Side-chain swaps in a minibinder designed against ammonia monooxygenase

The target was ammonia monooxygenase.

Target sequence: MRTLSKILRADDQNSQLSFMCPGCKQVHIIKHGDGSGPRWAWNGDVEKPTFAPSILVRGKTLTDKGNRDIEDWREAGCPKGDQPFESVARVCHSFVTHGQIQFLADSTHELAGQTVDLPEFTE

Starting binder sequence: SKKGKMLSYAAQKEVKMLRKMIKIYKRLAKLAAGLSKKLARKYERLVIKDERMFPAIIEPFTFEYEAVN

Predicted structure:
Amino acid sequence: MRTLSKILRADDQNSQLSFMCPGCKQVHIIKHGDGSGPRWAWNGDVEKPTFAPSILVRGKTLTDKGNRDIEDWREAGCPKGDQPFESVARVCHSFVTHGQIQFLADSTHELAGQTVDLPEFTE
Amino acid sequence: SKKGKMLSYAAQKEVKMLRKMIKIYKRLAKLAAGLSKKLARKYERLVIKDERMFPAIIEPFTFEYEAVN
């Protein structure tokens, strides 16, 4: 990881950009420039990045029960078997503009519908 | 808009570490096979445990990214 600013990082090839999402409490990685997969235009500003268009991230998050079950499974030595760990759908939909992140209402976390500054990386 | 799947940065690091540990344990199991079957089986079980951990890391931390107008 290459540090570009307190809020923005890049990979060694400068094709992926990383920032901390305060809604997901996770690093999001987007691609810019040419290439395969989804791509975002970047204004080139490392202190106040703007990405276009919006960023839609979909996945699953483990419930408290799911987290407990996966920890129990690990402690049991990862026994063979298909273990459905309980999870719920997760959606994070955002616009990043001038160093701020605006979450759209379809986001499933507590910052849905809010706009906040991108946080600094703590490490 | 295109869609793409991406493992989170933290999970990418965990996968790299697990792959390194599996390679080490496989090598240790081969070396131990000439010395102690009990020790060789111990390293083989560690390989199996780590290989089974990949779905537990990959599944919950693989996200679908889409650029939406």
């Amino acid at each position: 990881m290459r540090t570009l600013s307190k809020i923005l990082r890049a990979d060694d090839q400068n094709s992926q950009l990383s920032f901390m999402c305060p809604g997901c409490k996770q690093v999001h990685i987007i691609k810019h420039g040419d290439g395969s997969g989804p791509r975002w235009a970047w204004n080139g500003d490392v202190e106040k990045p703007t990405f276009a268009p919006s960023i839609l991230v979909r996945g699953k998050t483990l419930t408290d029960k799911g987290n407990r079950d996966i920890e129990d499974w690990r402690e049991a030595g990862c026994p063979k078997g298909d273990q459905p760990f309980e999870s719920v759908a997760r959606v994070c939909h955002s616009f990043v503009t001038h160093g701020q992140i605006q979450f759209l209402a379809d986001s499933t976390h507590e910052l849905a519908g809010q706009t906040v500054d991108l946080p600094e990386f703590t490490e | 808009s295109k869609k793409g799947k991406m493992l989170s940065y933290a999970a990418q690091k965990e996968v790299k570490m697990l792959r390194k540990m599996i390679k080490i344990y496989k090598r240790l199991a081969k070396l131990a096979a000439g010395l102690s079957k009990k020790l060789a089986r111990k390293y083989e079980r560690l390989v199996i445990k780590d290989e089974r951990m990949f779905p537990a890391i990959i599944e919950p931390f693989t996200f679908e990214y889409e650029a939406v107008n």

All structures were modelled, and all effects on binding were predicted from them rather than measured.

The binder's A67D mutant looked like a large step backward in predicted binding. A67, on the second strand, had rested against target W40 and P53, and the variant could not be placed on the target with confidence. A carboxylate may have been costly beside these nonpolar rings in this background, but there was no reliable pose to confirm it. The starting design remained the incumbent.

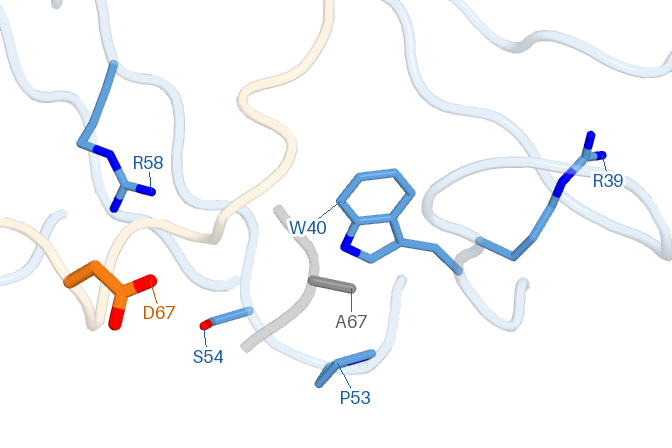
A67D laid onto the earlier pose near target W40 and P53, with the old side chain gray, the new one orange and target residues blue. Here and below, any dashes link polar atoms that lie close in one sampled model; only those that persist from model to model count as bonds in the text.

The M53Y+A67D variant was predicted to bind far less strongly than the incumbent. M53, on the binder's second helix, had lain against target R74 and C78. Again no dependable pose emerged, and because A67D alone had done the same, the design said little about tyrosine at position 53.

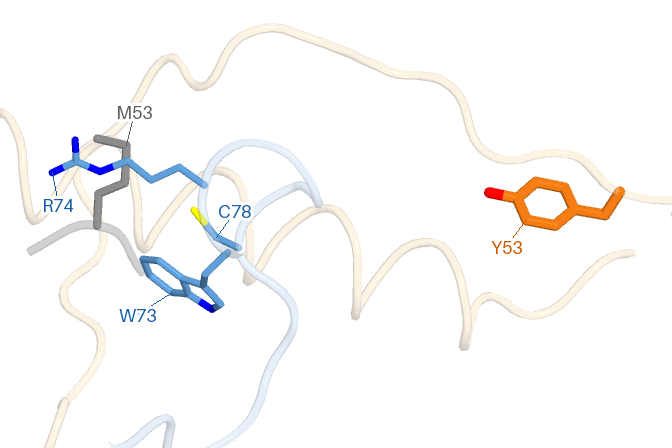
M53Y laid onto the earlier pose, beside target W73, R74 and C78.

Within the binder, the P60L swap increased predicted affinity. P60, in the second helix, had only grazed target K60 and L62, whereas leucine settled against L62, and binder E59 gained a salt bridge to target K60. The longer nonpolar side chain probably reached the target better, and removing proline may also have relaxed the helix. This design became the incumbent.

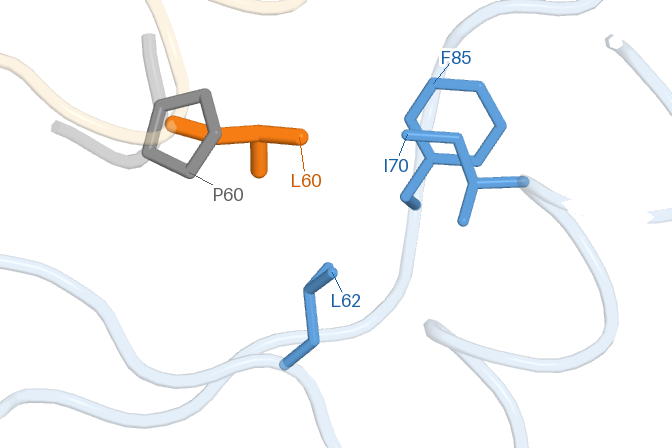
P60L with target L62, I70 and F85.

R52G counted as a loss for modelled binding. R52, in the binder's second helix, had donated a hydrogen bond to the backbone of target C78 and lain along C78 and K80. Glycine only brushed target W73 and C78, while binder K49 lost its contact with C78 and binder M53 its contact with W73. Removing the side chain thus appeared to loosen the neighbouring stretch of helix as well.

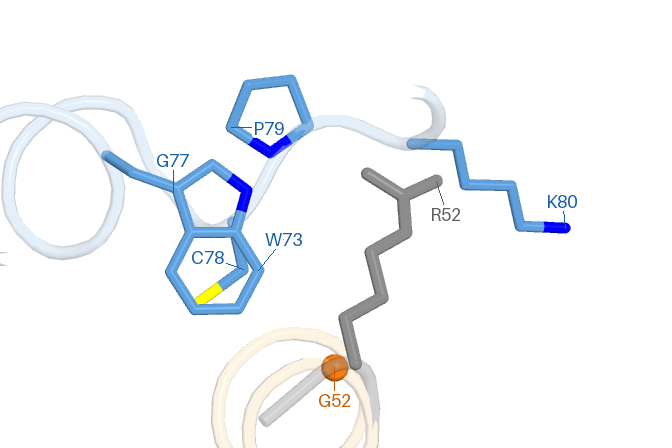
R52G with target W73, C78 and K80.

The K2T+L60D mutant looked like a major setback for predicted binding. K2, on the binder's first strand, had touched target G37, and binder L60 had met target L62; the variant had no trustworthy pose. A charge facing that leucine was a plausible cause, although the two swaps were not tested separately.

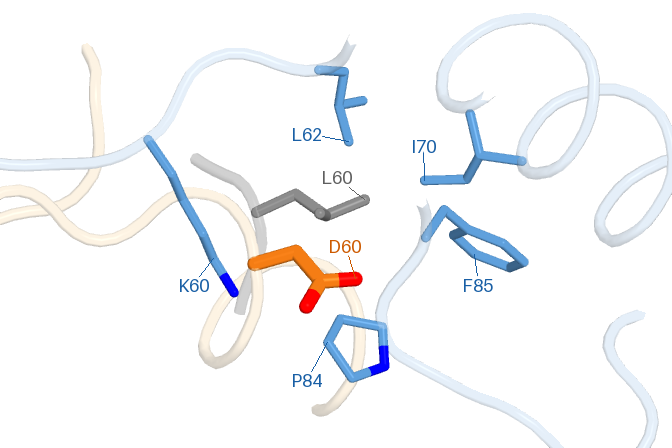
L60D with target K60, L62, I70 and F85.

The R52Y variant was computed to bind less strongly than the incumbent. Tyrosine kept the contact with target K80 but lost both the packing and the hydrogen bond at C78. Binder M53 and A56 also parted from target C78 and W73, respectively, and a contact gained between binder F63 and target R90 evidently did not compensate. Bulk alone seemed a poor substitute for arginine's flexible reach and hydrogen-bonding tip.

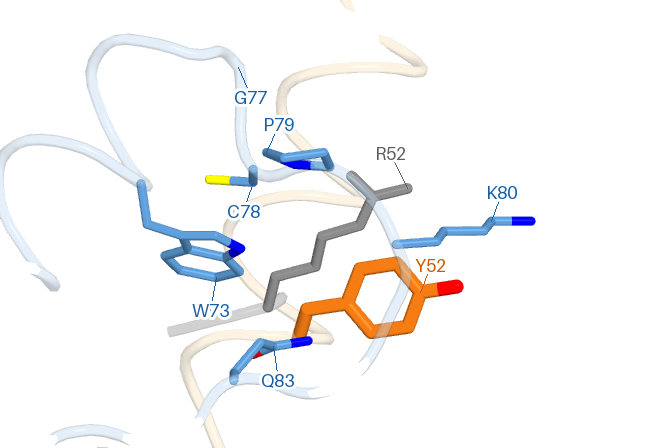
R52Y with target W73, C78 and K80.

On its own, the M53Y swap raised the binder's expected affinity. In the incumbent, methionine had touched target W73 and C78. Tyrosine spread across I70, W73 and R74 on the target's helix and formed a hydrogen bond to R74. A broad ring with a polar tip probably suited this partly nonpolar, partly charged surface. The swap was carried forward with P60L.

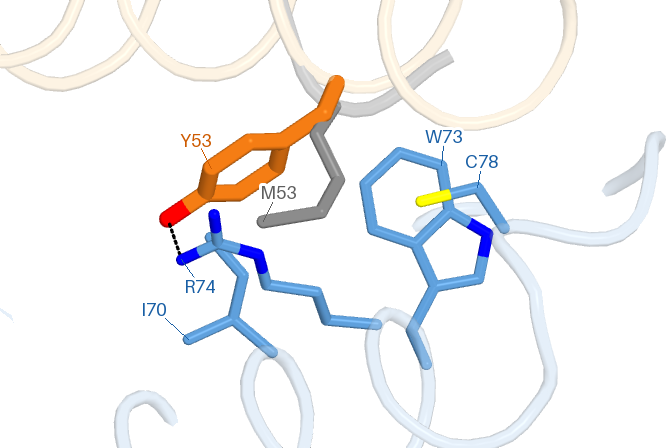
M53Y with target I70, W73, R74 and C78.

K2Y+Y53R amounted to a heavy loss in predicted binding. Binder K2 had only skimmed target P38, while Y53 had covered target I70, W73 and R74. The variant could not be docked convincingly. Trading the ring for a positive charge near target R74 seemed the likelier cause, but a contribution from K2Y could not be excluded.

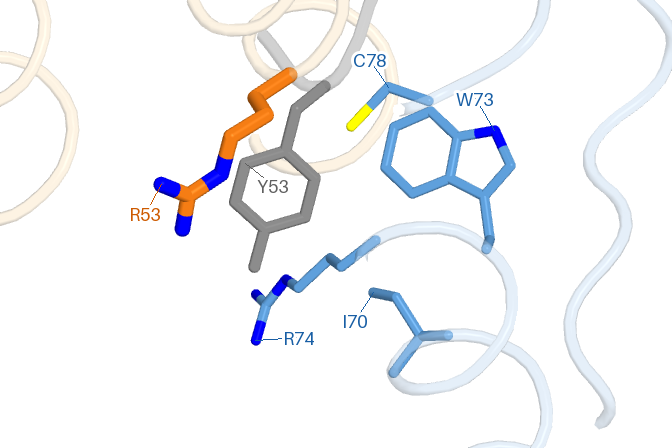
Y53R with target I70, W73, R74 and C78.

The A56I mutant looked essentially unchanged in modelled binding. A56, in the binder's second helix, had sat against target W73. Isoleucine kept that contact and reached target F85, but binder Y53 lost touch with target I70. The gain and loss may have cancelled, and alanine was retained.

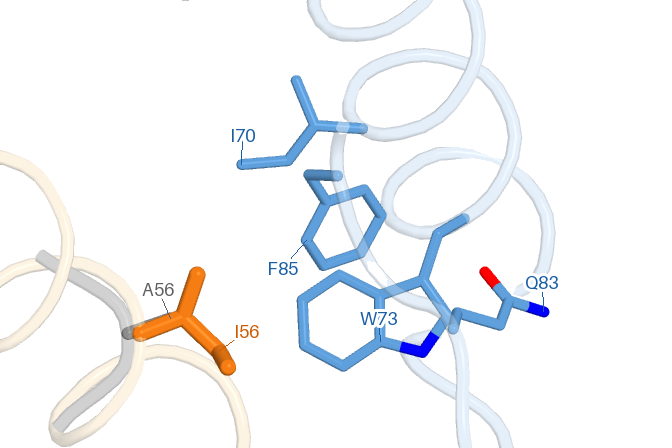
A56I with target I70, W73 and F85.

The K49R variant was predicted to bind far more strongly than the incumbent. Lysine, in the binder's second helix, had contacted target loop residues G77 and C78; arginine kept both and also lay against target R74. This brought like charges close together, but binder D50 gained a salt bridge to R74, which may have offset the repulsion. Binder Y53 lost its hydrogen bond to R74 and gained contact with C78. Arginine's flat, charge-delocalized head can stack against another arginine, a possible reason for the fit. This design became the incumbent.

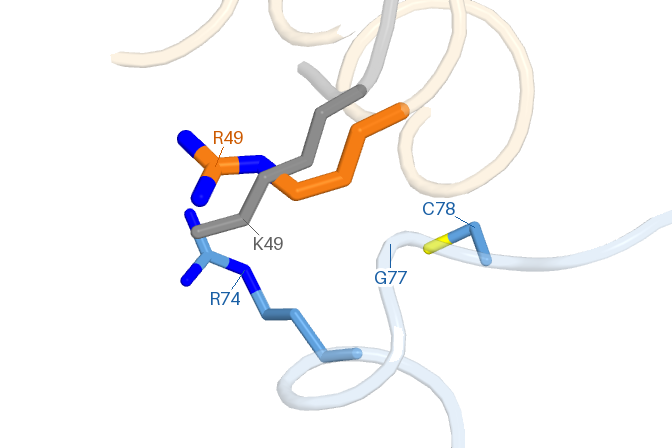
K49R with target R74, G77 and C78.

The F63L swap left the binder's predicted affinity about the same. F63, on the second strand, had covered target V57 and G59, and leucine kept only V57. Nearby, binder Y65 gained packing and a hydrogen bond to the backbone at target I29, perhaps making up the difference. An aromatic ring did not seem essential, but the incumbent kept F63.

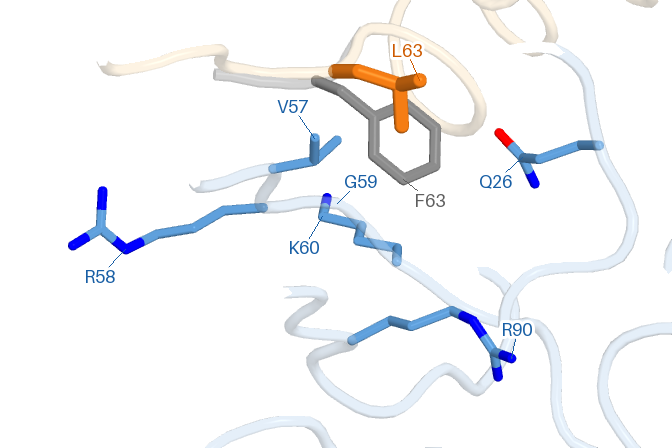
F63L with target V57, R58 and G59.

D50I+R52A counted as a large loss for computed binding. Neither new side chain held a lasting contact with the target. The salt bridge from binder D50 to target R74 disappeared, as did the contacts of R52 with target W73, C78 and K80. Binder R49 also left target R74, and binder K2 left target G37. The helix's polar network appeared to have come apart, though the share of each swap was unresolved.

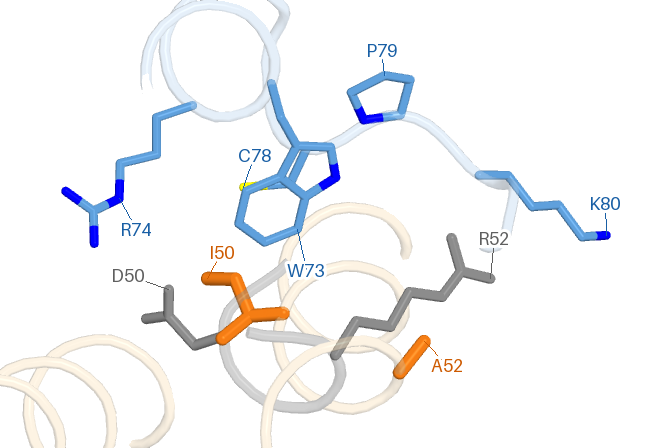
D50I+R52A with target W73, R74, C78 and K80.

The R52S mutant looked like a long step backward in predicted binding. Serine still touched target C78 but made no hydrogen bond to its backbone and reached neither W73 nor K80. It was probably too short to use its hydroxyl there. Together with glycine and tyrosine, it suggested that the position needed both length and a well-placed hydrogen-bond donor.

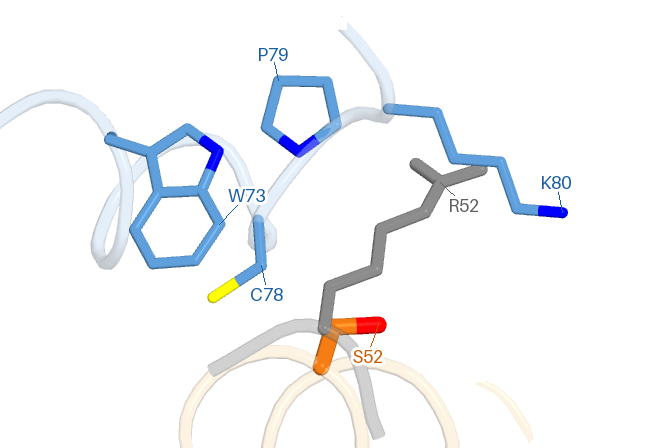
R52S with target W73, C78 and K80.

The L60M variant was expected to bind about as strongly as the incumbent. Methionine preserved leucine's contact with target L62 and added one with target K60, without evident benefit. Either nonpolar side chain seemed adequate, and leucine stayed.

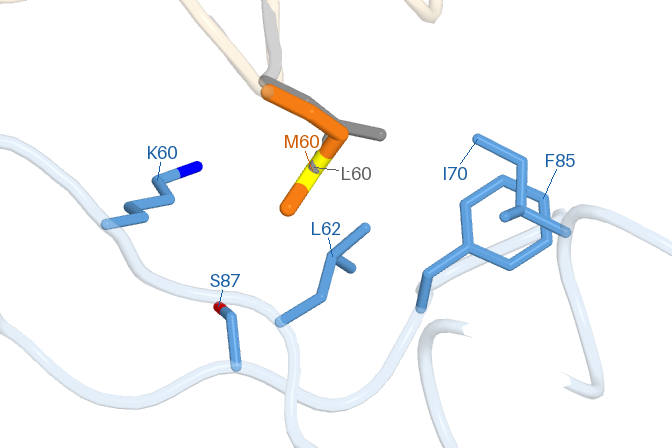
L60M with target K60, L62 and F85.

Within the binder, F54I+A67D increased predicted affinity. Position 54, in the second helix, had no persistent target contact before or after. D67 kept alanine's contacts with target W40 and P53, added P38 and formed a hydrogen bond to the backbone of R39. Binder Y65 gained a hydrogen bond to the backbone of target I29 and a contact with I30, and binder K2 reached target P38, while binder R52 lost target W73.

The contacts did not explain why A67D had fared so differently earlier. The intervening helix swaps may have steadied the complex enough for aspartate to find a partner, or F54I may have adjusted the binder's own packing. Neither swap could be credited alone, and both were carried forward.

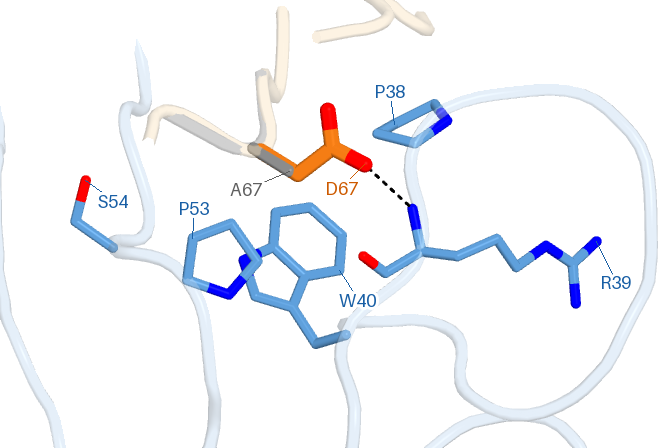
A67D with target P38, R39, W40 and P53.

R49F+F63V amounted to a severe loss in modelled binding. Phenylalanine at 49 touched only target G77, giving up R74 and C78, and valine at 63 kept target V57 but not R58 or G59. The salt bridge from binder E59 to target K60 also broke. New contacts from binder E14, L60 and Y65 to target R74, F85 and I29, respectively, did not rescue the design. Both swapped sites lost coverage, so either could have contributed.

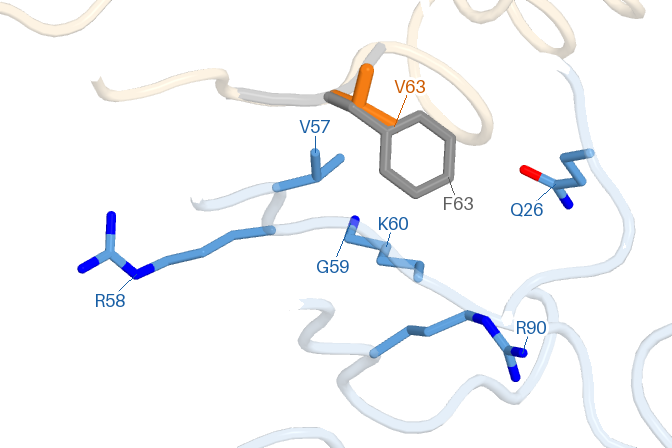
F63V with target V57, R58 and G59.

The R49M mutant looked like a step backward in predicted binding. Methionine retained target G77 but lost R74 and C78. Although it removed the close approach of like charges, arginine's packing was apparently worth more than that relief. The incumbent was kept.

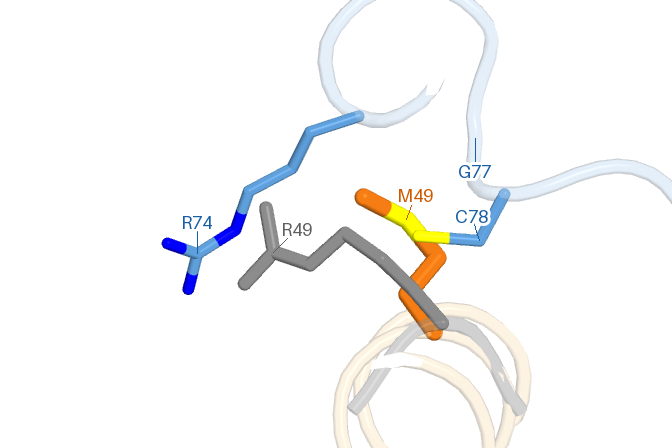
R49M with target R74, G77 and C78.

The best design overall carried K49R+M53Y+F54I+P60L+A67D. It had a confidently modelled interface and was predicted to bind far better than the starting design.

Final binder sequence: SKKGKMLSYAAQKEVKMLRKMIKIYKRLAKLAAGLSKKLARKYERLVIRDERYIPAIIELFTFEYEDVN

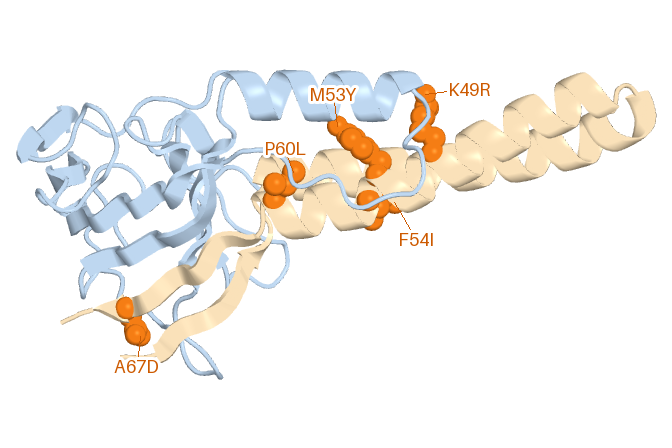
The final complex, with the target pale blue, the binder pale orange and side chains that differ from the start as orange spheres.

The predictions favored a binder that held this target with both a strand and a helix. On the strand, binder E64, E66 and V68, which were never varied, paired backbone to backbone with target R58, L56 and S54, and both glutamates formed salt bridges to R58. Binder Y65 contacted target H28, I30, W40 and V57, and position 63 accepted phenylalanine or leucine against target V57. Aspartate at 67 was favored only alongside F54I in the improved helix background. Outside these two elements, binder M6 and Y9 added packing around target I29.

On the helix, the predictions favored arginine at 49 against target R74, G77 and C78, with binder D50 pairing with R74, and arginine at 52 to reach the backbone of target C78. They also favored tyrosine at 53 across target I70, W73 and R74, and leucine or methionine at 60 against target L62. Extra bulk at 56 brought no net gain. They argued against glycine, serine or tyrosine at 52 and methionine at 49. Aspartate at 60, arginine at 53, isoleucine at 50, phenylalanine at 49 and valine at 63 were also suspect, though each appeared only in a paired swap.